# Nanobody variants against a NUDIX domain-containing protein

The target is a NUDIX domain-containing protein from Alphaproteobacteria.

Target sequence: MSAPLPAEGPEAEAFAPMGDWSSPGARRGAAVLIHDAAGRVLMQLRDDIDTVAARGQWCLFGGGVEPGESLLEAALRELEEETGLTPPAAGLTPFLRAVSTAPARTRLYVYRLARAVDPAAIRLGEGAGFALLTPAQVARYEIVPFQRPILEHHFANPG

Starting nanobody, numbered sequentially along the chain: EVQLVESGGGLVQAGGSLRLFCAASGFMISRLRTAWLRQAPGKRREWVAYIRTRSRTRYADSVRDRFTISRDNAKNTVSLQMNSLKPEDTAIYFCAALKRWRGDLLNDDDVYSHWGQGTQVTVSS

Predicted starting complex, target first:
Amino acid sequence: MSAPLPAEGPEAEAFAPMGDWSSPGARRGAAVLIHDAAGRVLMQLRDDIDTVAARGQWCLFGGGVEPGESLLEAALRELEEETGLTPPAAGLTPFLRAVSTAPARTRLYVYRLARAVDPAAIRLGEGAGFALLTPAQVARYEIVPFQRPILEHHFANPG
Amino acid sequence: EVQLVESGGGLVQAGGSLRLFCAASGFMISRLRTAWLRQAPGKRREWVAYIRTRSRTRYADSVRDRFTISRDNAKNTVSLQMNSLKPEDTAIYFCAALKRWRGDLLNDDDVYSHWGQGTQVTVSS
């Protein structure tokens, strides 16, 4: 056994662990990997400024889980805030959980959602931009480092 | 470089009102998650109001229904309207910008990337 997983309850345990869980931090984040029938994934380009972690890199839409909030509630809230999208909760399927390589060691819980994305429907709330990225673009672009294995696992197991 | 500067503090009688302003430079306030915090003499700093993208807001229980946080994108400011002030609202008030992905622990100073210098609010009995 390479690392014991913290006891987190049924919601968190629905996410398959990926990567090094030996020293997870206290903070939790929730994100949504939206993928379409063409195999593209919806990604955010982060602002290149000193108030933003992982400046100028591509990441999944998501954010921190607030006190009293479930992972699903946080994922839906952050998705609406950052994109304006409000998909039904039933469409979100637990996918993977991983620990950020940044010093806070935030525990990230990633849902998957299969859907078409109309770019004109996106109302970007944060970030420098967004795009539906192909697997080849994900391979070439600067992705937040700990999220790259998550995307690679998705492309190997698209469901 | 992002900079935050507070203004609007002062002395006010209990029951009165003040409006604080936080002017941002170096970035658009509409793309920042911003909070007001306060520190009373001898106490830990505590958050009082928070505004995120799309103008969603949260308030500490002690100020709910008395304080209102809002954003003016044209002036690049966040403001805090404080009504029905009480002596226990006396504090230095700070404007701060949140790091993304760390907003769930608003009383933890580590979740904030930038701070203003603070503005004094004194509520007399």

All structures and binding effects described here are computed, not measured.

## Design 1: Ser113Lys

The binder's Ser113, in CDR3, rests against target Thr51. The takeaway for Ser113Lys is that predicted binding deteriorates. The variant has no reliable placement on the target, so its contacts are unknown, but a long, charged lysine may fit poorly where a small serine sat. The starting nanobody remains the best design so far.

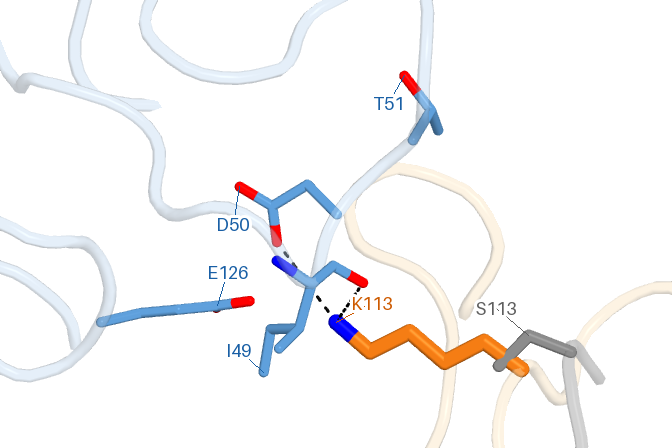
Ser113Lys near target Ile49, Asp50 and Thr51, with the old side chain gray, the new one orange and target residues blue. In every panel, a dashed line is a polar contact in that particular model; the text follows the consensus of the predictions, so the two can differ.

## Design 2: Arg52Thr/Arg100Lys

The binder's Arg52, in CDR2, forms salt bridges with target Glu66 and Glu81 but lies against the like-charged Arg77. Binder Arg100, in CDR3, pairs with target Glu82 and Glu126, hydrogen-bonds to Gln44 and the Gly62 backbone, and sits near Arg46. The predicted effect of Arg52Thr/Arg100Lys on binding is favorable, and both replacements are carried forward.

Thr52 touches target Glu81. Lys100 loses target Glu126, keeps the other interactions and packs against target Arg46 and Cys59. Elsewhere, binder Arg31, Thr53 and Arg102 lose interactions with target Asp47, Glu126 and Arg27, respectively. Less crowding of positive charges may explain the gain, though neither replacement can be credited alone.

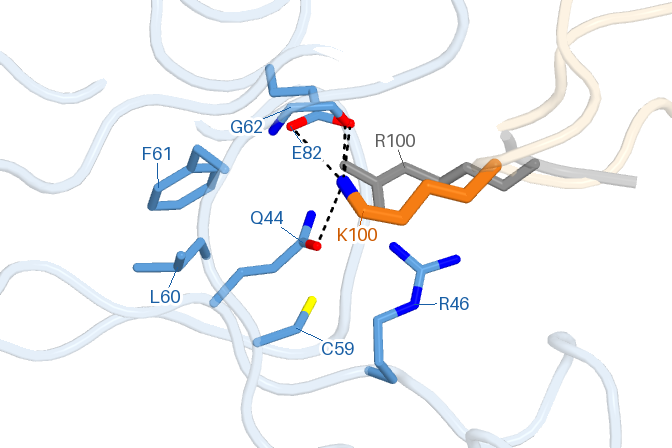
Arg100Lys among target Gln44, Arg46, Cys59, Gly62 and Glu82.

## Design 3: Arg33Val/Asp110Ser

The binder's Arg33, in CDR1, forms salt bridges with target Glu78, Glu81, Glu82 and Glu126, close to Arg77. Binder Asp110, in CDR3, pairs with target Arg27. Arg33Val/Asp110Ser leaves the modelled hold on the target much looser than that of the best design so far.

No dependable complex emerges, and the pair is dropped. Each replacement removes a charge that complements the target, so either or both could be responsible.

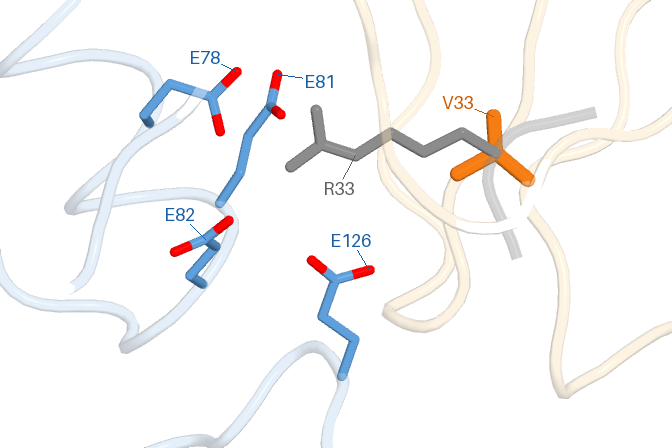
Arg33Val beside target Glu78, Glu81, Glu82 and Glu126.

## Design 4: Arg33Gln

Here the binder's Arg33, which faces that glutamate cluster, changes alone. When Arg33Gln is introduced into the best design so far, predicted binding declines.

The new contacts are uncertain. Glutamine can donate hydrogen bonds but is shorter and neutral, which suggests that this acidic patch favors a positive charge with long reach. Arg33 stays.

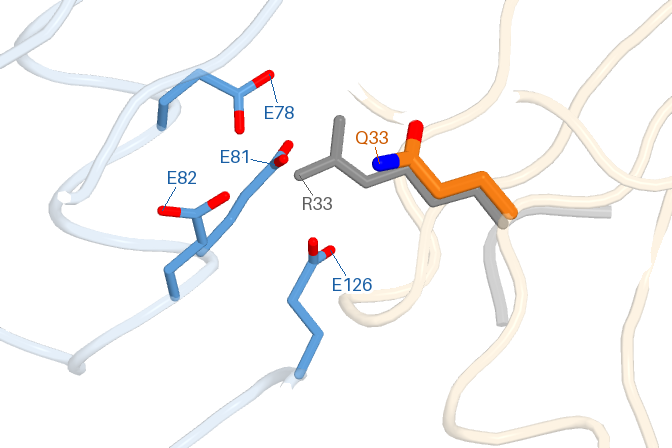
Arg33Gln with target Glu78, Glu81, Glu82 and Glu126.

## Design 5: Arg56Lys

The binder's Arg56, in CDR2, now bridges target Glu66 and Glu81 while lying against Arg77. Per the model, Arg56Lys probably impairs recognition of the target, so it is not kept.

The variant cannot be positioned with confidence. Since lysine preserves the charge, shape may matter: arginine's broad guanidinium group can span separate carboxylates more readily than lysine's compact amino group.

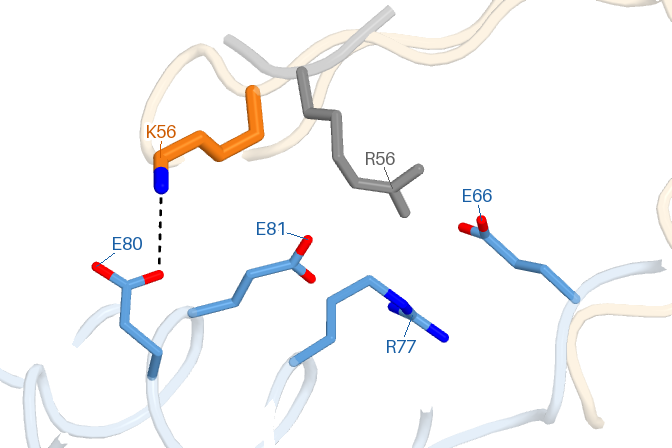
Arg56Lys near target Glu66, Arg77, Glu80 and Glu81.

## Design 6: Tyr50His/Asp104Phe

The binder's Tyr50, in CDR2, hydrogen-bonds to target Glu66, and its Asp104, in CDR3, touches target Glu66 and Pro67. For Tyr50His/Asp104Phe, the upshot is that computed binding deteriorates sharply, and neither replacement is retained.

The binding mode is unresolved. Histidine may fall short of the glutamate, or phenylalanine may be too bulky for its site, but these effects cannot be separated.

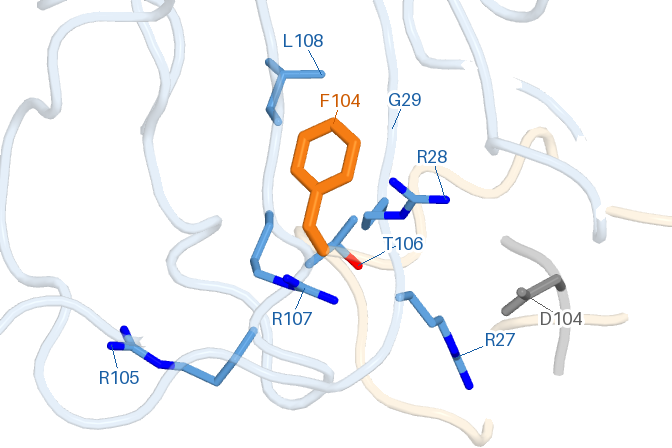
Asp104Phe overlaid on the earlier design's pose, with target Arg27, Arg28, Gly29 and Leu108.

## Design 7: Gly103Arg

The binder's Gly103, in CDR3, only grazes target Arg27, Arg28, Gly64 and Val65. The modelled effect of Gly103Arg on binding is strongly detrimental, so glycine stays.

There is no trustworthy structure to inspect. Arginine plausibly brings bulk and positive charge too near the target's arginines, and the loop may also need backbone angles that glycine adopts most easily.

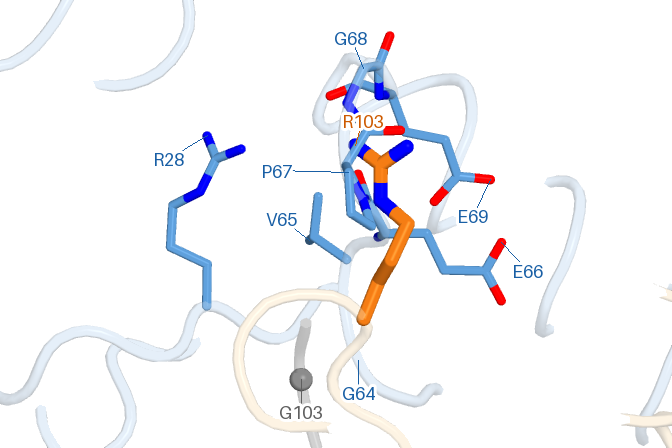
Gly103Arg overlaid on the earlier design's pose, with target Arg28, Gly64, Val65 and Glu66.

## Design 8: Lys100Ser

The binder's Lys100 pairs with target Glu82, hydrogen-bonds to Gln44 and the Gly62 backbone, and lies along Arg46 and Cys59. Lys100Ser leaves the predicted grip looser than in the best design so far.

Where the variant sits is unclear, but serine is uncharged and presumably too short to reach these partners. Lys100 is kept.

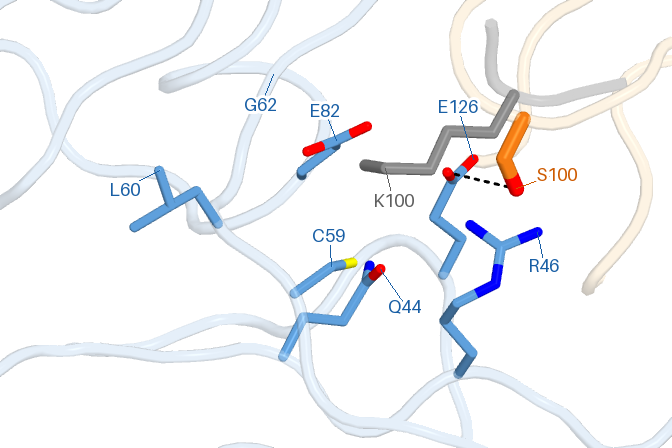
Lys100Ser among target Gln44, Arg46, Cys59, Gly62 and Glu82.

## Design 9: Arg56Tyr

This design returns to the binder's Arg56, the link between target Glu66 and Glu81. With Arg56Tyr in place, computed binding declines steeply, and the replacement is discarded.

No convincing arrangement is found. Tyrosine gives up both the guanidinium group and the charge, which may be why it costs more than lysine does.

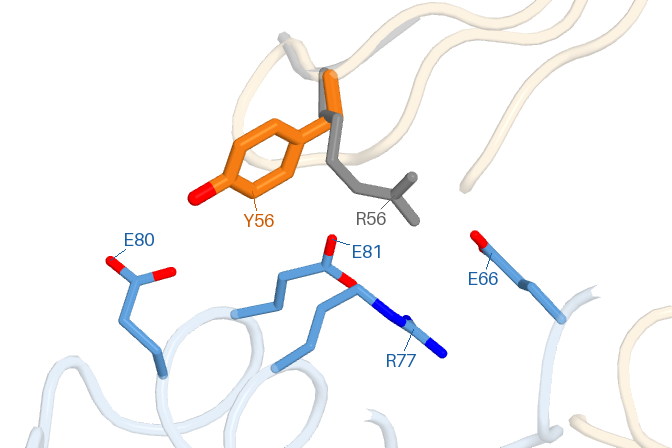
Arg56Tyr overlaid on the earlier design's pose, with target Glu66, Arg77 and Glu81.

## Design 10: Asp108Leu

The binder's Asp108, in CDR3, forms a salt bridge with target Arg27. According to the model, Asp108Leu is likely to impair recognition severely, so aspartate remains.

Leucine's contacts cannot be assigned. It is branched like aspartate but nonpolar, so it may both forfeit the charge pairing and unsettle the loop.

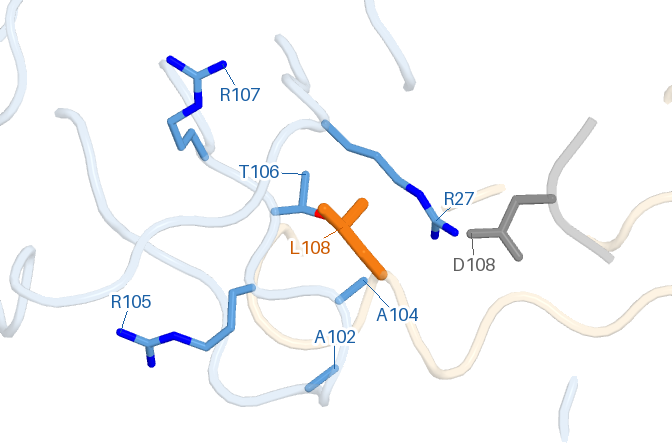
Asp108Leu overlaid on the earlier design's pose, with target Arg27, Arg105 and Arg107.

## Design 11: Arg54Gly

The binder's Arg54, in CDR2, hydrogen-bonds to the backbone of target Glu80, Glu81 and Arg123. It also forms a salt bridge with Glu80 and rests on Glu81. The takeaway for Arg54Gly is a large deterioration in predicted binding, and arginine is retained.

The variant finds no well-defined position. Without a side chain, it presumably loses an anchor to the target's backbone.

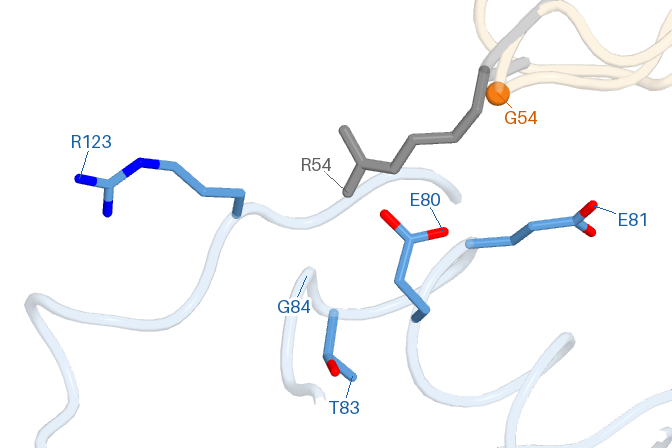
Arg54Gly overlaid on the earlier design's pose, with target Glu80, Glu81 and Arg123.

## Design 12: Arg33Tyr/Trp101Gln

The binder's Arg33 engages the target's glutamate cluster, while its Trp101, in CDR3, lies over target Gly62, Gly63 and Leu108. The computed effect of Arg33Tyr/Trp101Gln on binding is highly unfavorable, and the pair is set aside.

The complex is too uncertain to interpret. Glycines expose backbone that suits a flat ring, so losing tryptophan may hurt, but the lost charge at binder position 33 could also account for the result.

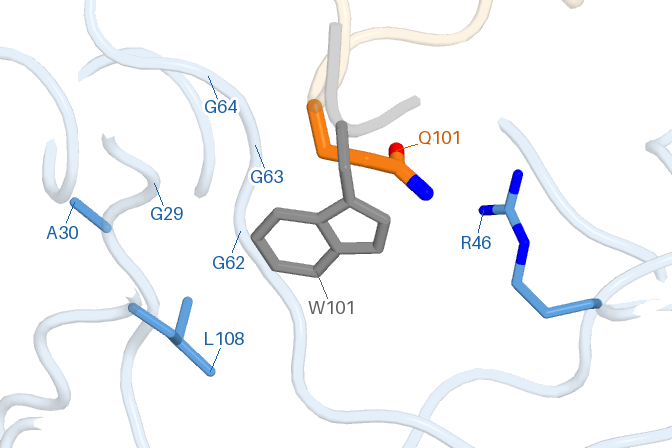
Trp101Gln overlaid on the earlier design's pose, with target Gly29, Gly62, Gly63 and Leu108.

## Design 13: Val111Ala

The binder's Val111, in CDR3, presses against target Arg27. Val111Ala leaves the modelled hold tighter than in the best design so far, and it is carried forward.

Ala111 only brushes that arginine. Elsewhere, binder Arg54 loses its salt bridge to target Glu80, and binder Lys100 its contact with target Cys59. These losses do not explain the gain, although a smaller side chain might let the loop settle more comfortably.

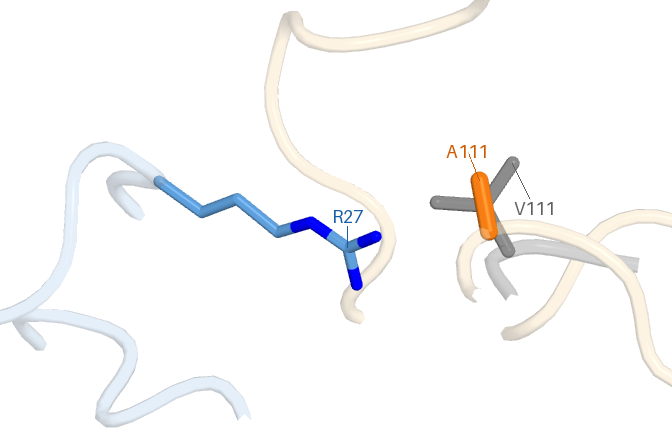
Val111Ala beside target Arg27.

## Design 14: Arg102Ala

In the best design so far, the binder's Arg102, in CDR3, forms salt bridges with target Glu66 and Glu78 near Arg77. When Arg102Ala is introduced, predicted binding improves greatly, and this replacement is also kept.

Ala102 makes only glancing contact with target Arg27 and Gly64, but binder Asp104 and Leu105 gain hydrogen bonds from their backbones to target Arg27. Asp104 gives up a backbone hydrogen bond with target Val65 and contact with Glu66, while binder Arg54 loses its bond to the target's Glu80 backbone. Removing a bulky side chain seems to let CDR3 reseat in a way that outweighs the lost salt bridges.

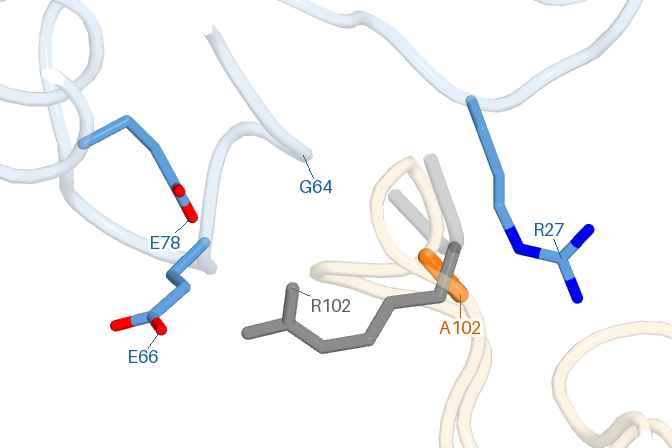
Arg102Ala with target Arg27, Gly64, Glu66 and Glu78.

## Design 15: Arg54Leu

The binder's Arg54 now touches target Glu81 and the like-charged Arg123, hydrogen-bonding to the backbone of each. Per the model, Arg54Leu probably weakens recognition by a wide margin, so Arg54 stays.

No reliable geometry is obtained. Leucine offers bulk but no side-chain hydrogen bonds, so together with the glycine result it points to arginine's polar tip as the important feature.

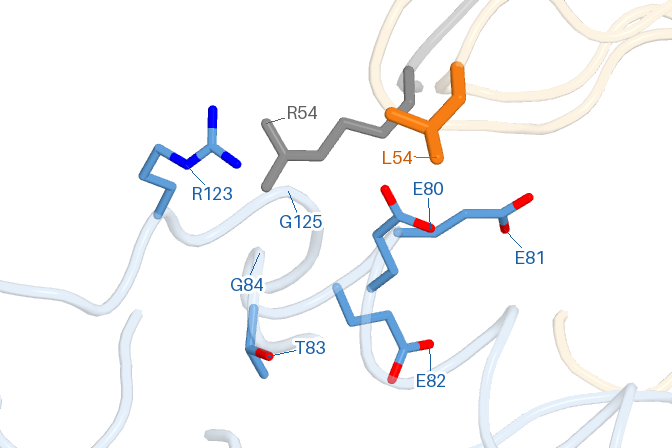
Arg54Leu near target Glu80, Glu81, Arg123 and Gly125.

## Design 16: Arg33Tyr/Trp101Met

The binder's Arg33 now pairs with target Glu78, Glu82 and Glu126, and its Trp101 covers target Gly29, Gly62, Gly63 and Leu108. The verdict on Arg33Tyr/Trp101Met is that expected binding deteriorates markedly, and neither replacement is adopted.

The new contacts remain undetermined. Methionine is hydrophobic but lacks tryptophan's flat face, and tyrosine cannot form arginine's salt bridges. Either change may contribute.

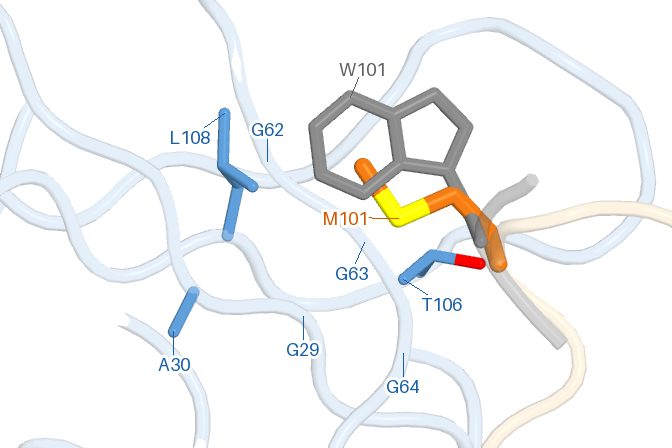
Trp101Met among target Gly29, Gly62, Gly63 and Leu108.

## The overall best design

Design 14, carrying Arg52Thr/Arg100Lys/Arg102Ala/Val111Ala, ranks highest. Its interface is modelled with confidence, and it is predicted to bind far better than the starting nanobody.

Its sequence: EVQLVESGGGLVQAGGSLRLFCAASGFMISRLRTAWLRQAPGKRREWVAYITTRSRTRYADSVRDRFTISRDNAKNTVSLQMNSLKPEDTAIYFCAALKKWAGDLLNDDDAYSHWGQGTQVTVSS

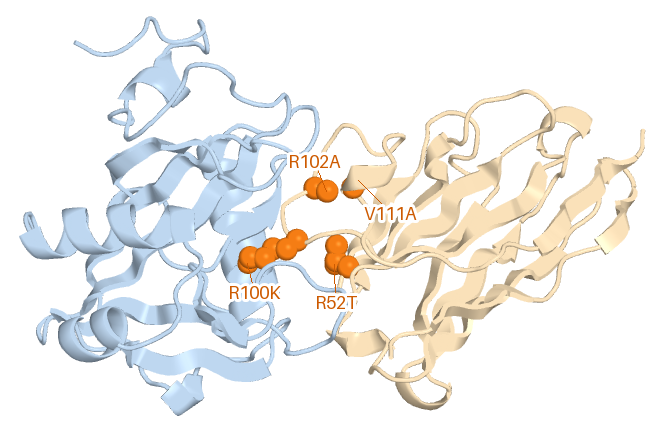
The whole complex, with the target pale blue, the binder pale orange and side chains that differ from the start as orange spheres.

## What this target wants from a binder

The predictions favor long, positive side chains aimed at the target's acidic surface. Binder Arg33 meets target Glu78, Glu82 and Glu126, while binder Arg56 spans target Glu66 and Glu81, where even lysine falls short. Binder Lys100 reaches target Gln44, Gly62 and Glu82, and binder Arg54 holds the backbone of target Glu81 and Arg123.

Near target Arg27, they favor acidic or small binder residues: Asp108, possibly Asp110, glycine at 103 and alanine at 102 and 111. The case for Asp108 comes from an earlier complex, as its salt bridge is absent from the final one. Binder Trp101 appears to suit the target's glycine-rich patch, and binder Tyr50 and Thr52 suit target Glu66 and Glu81, though none of these is tested alone.

The predictions argue against shortening or neutralizing the positive anchors and against lysine at binder position 113. They also disfavor arginine at binder positions 102 and 103, where room for the loop seems to matter more than added charge.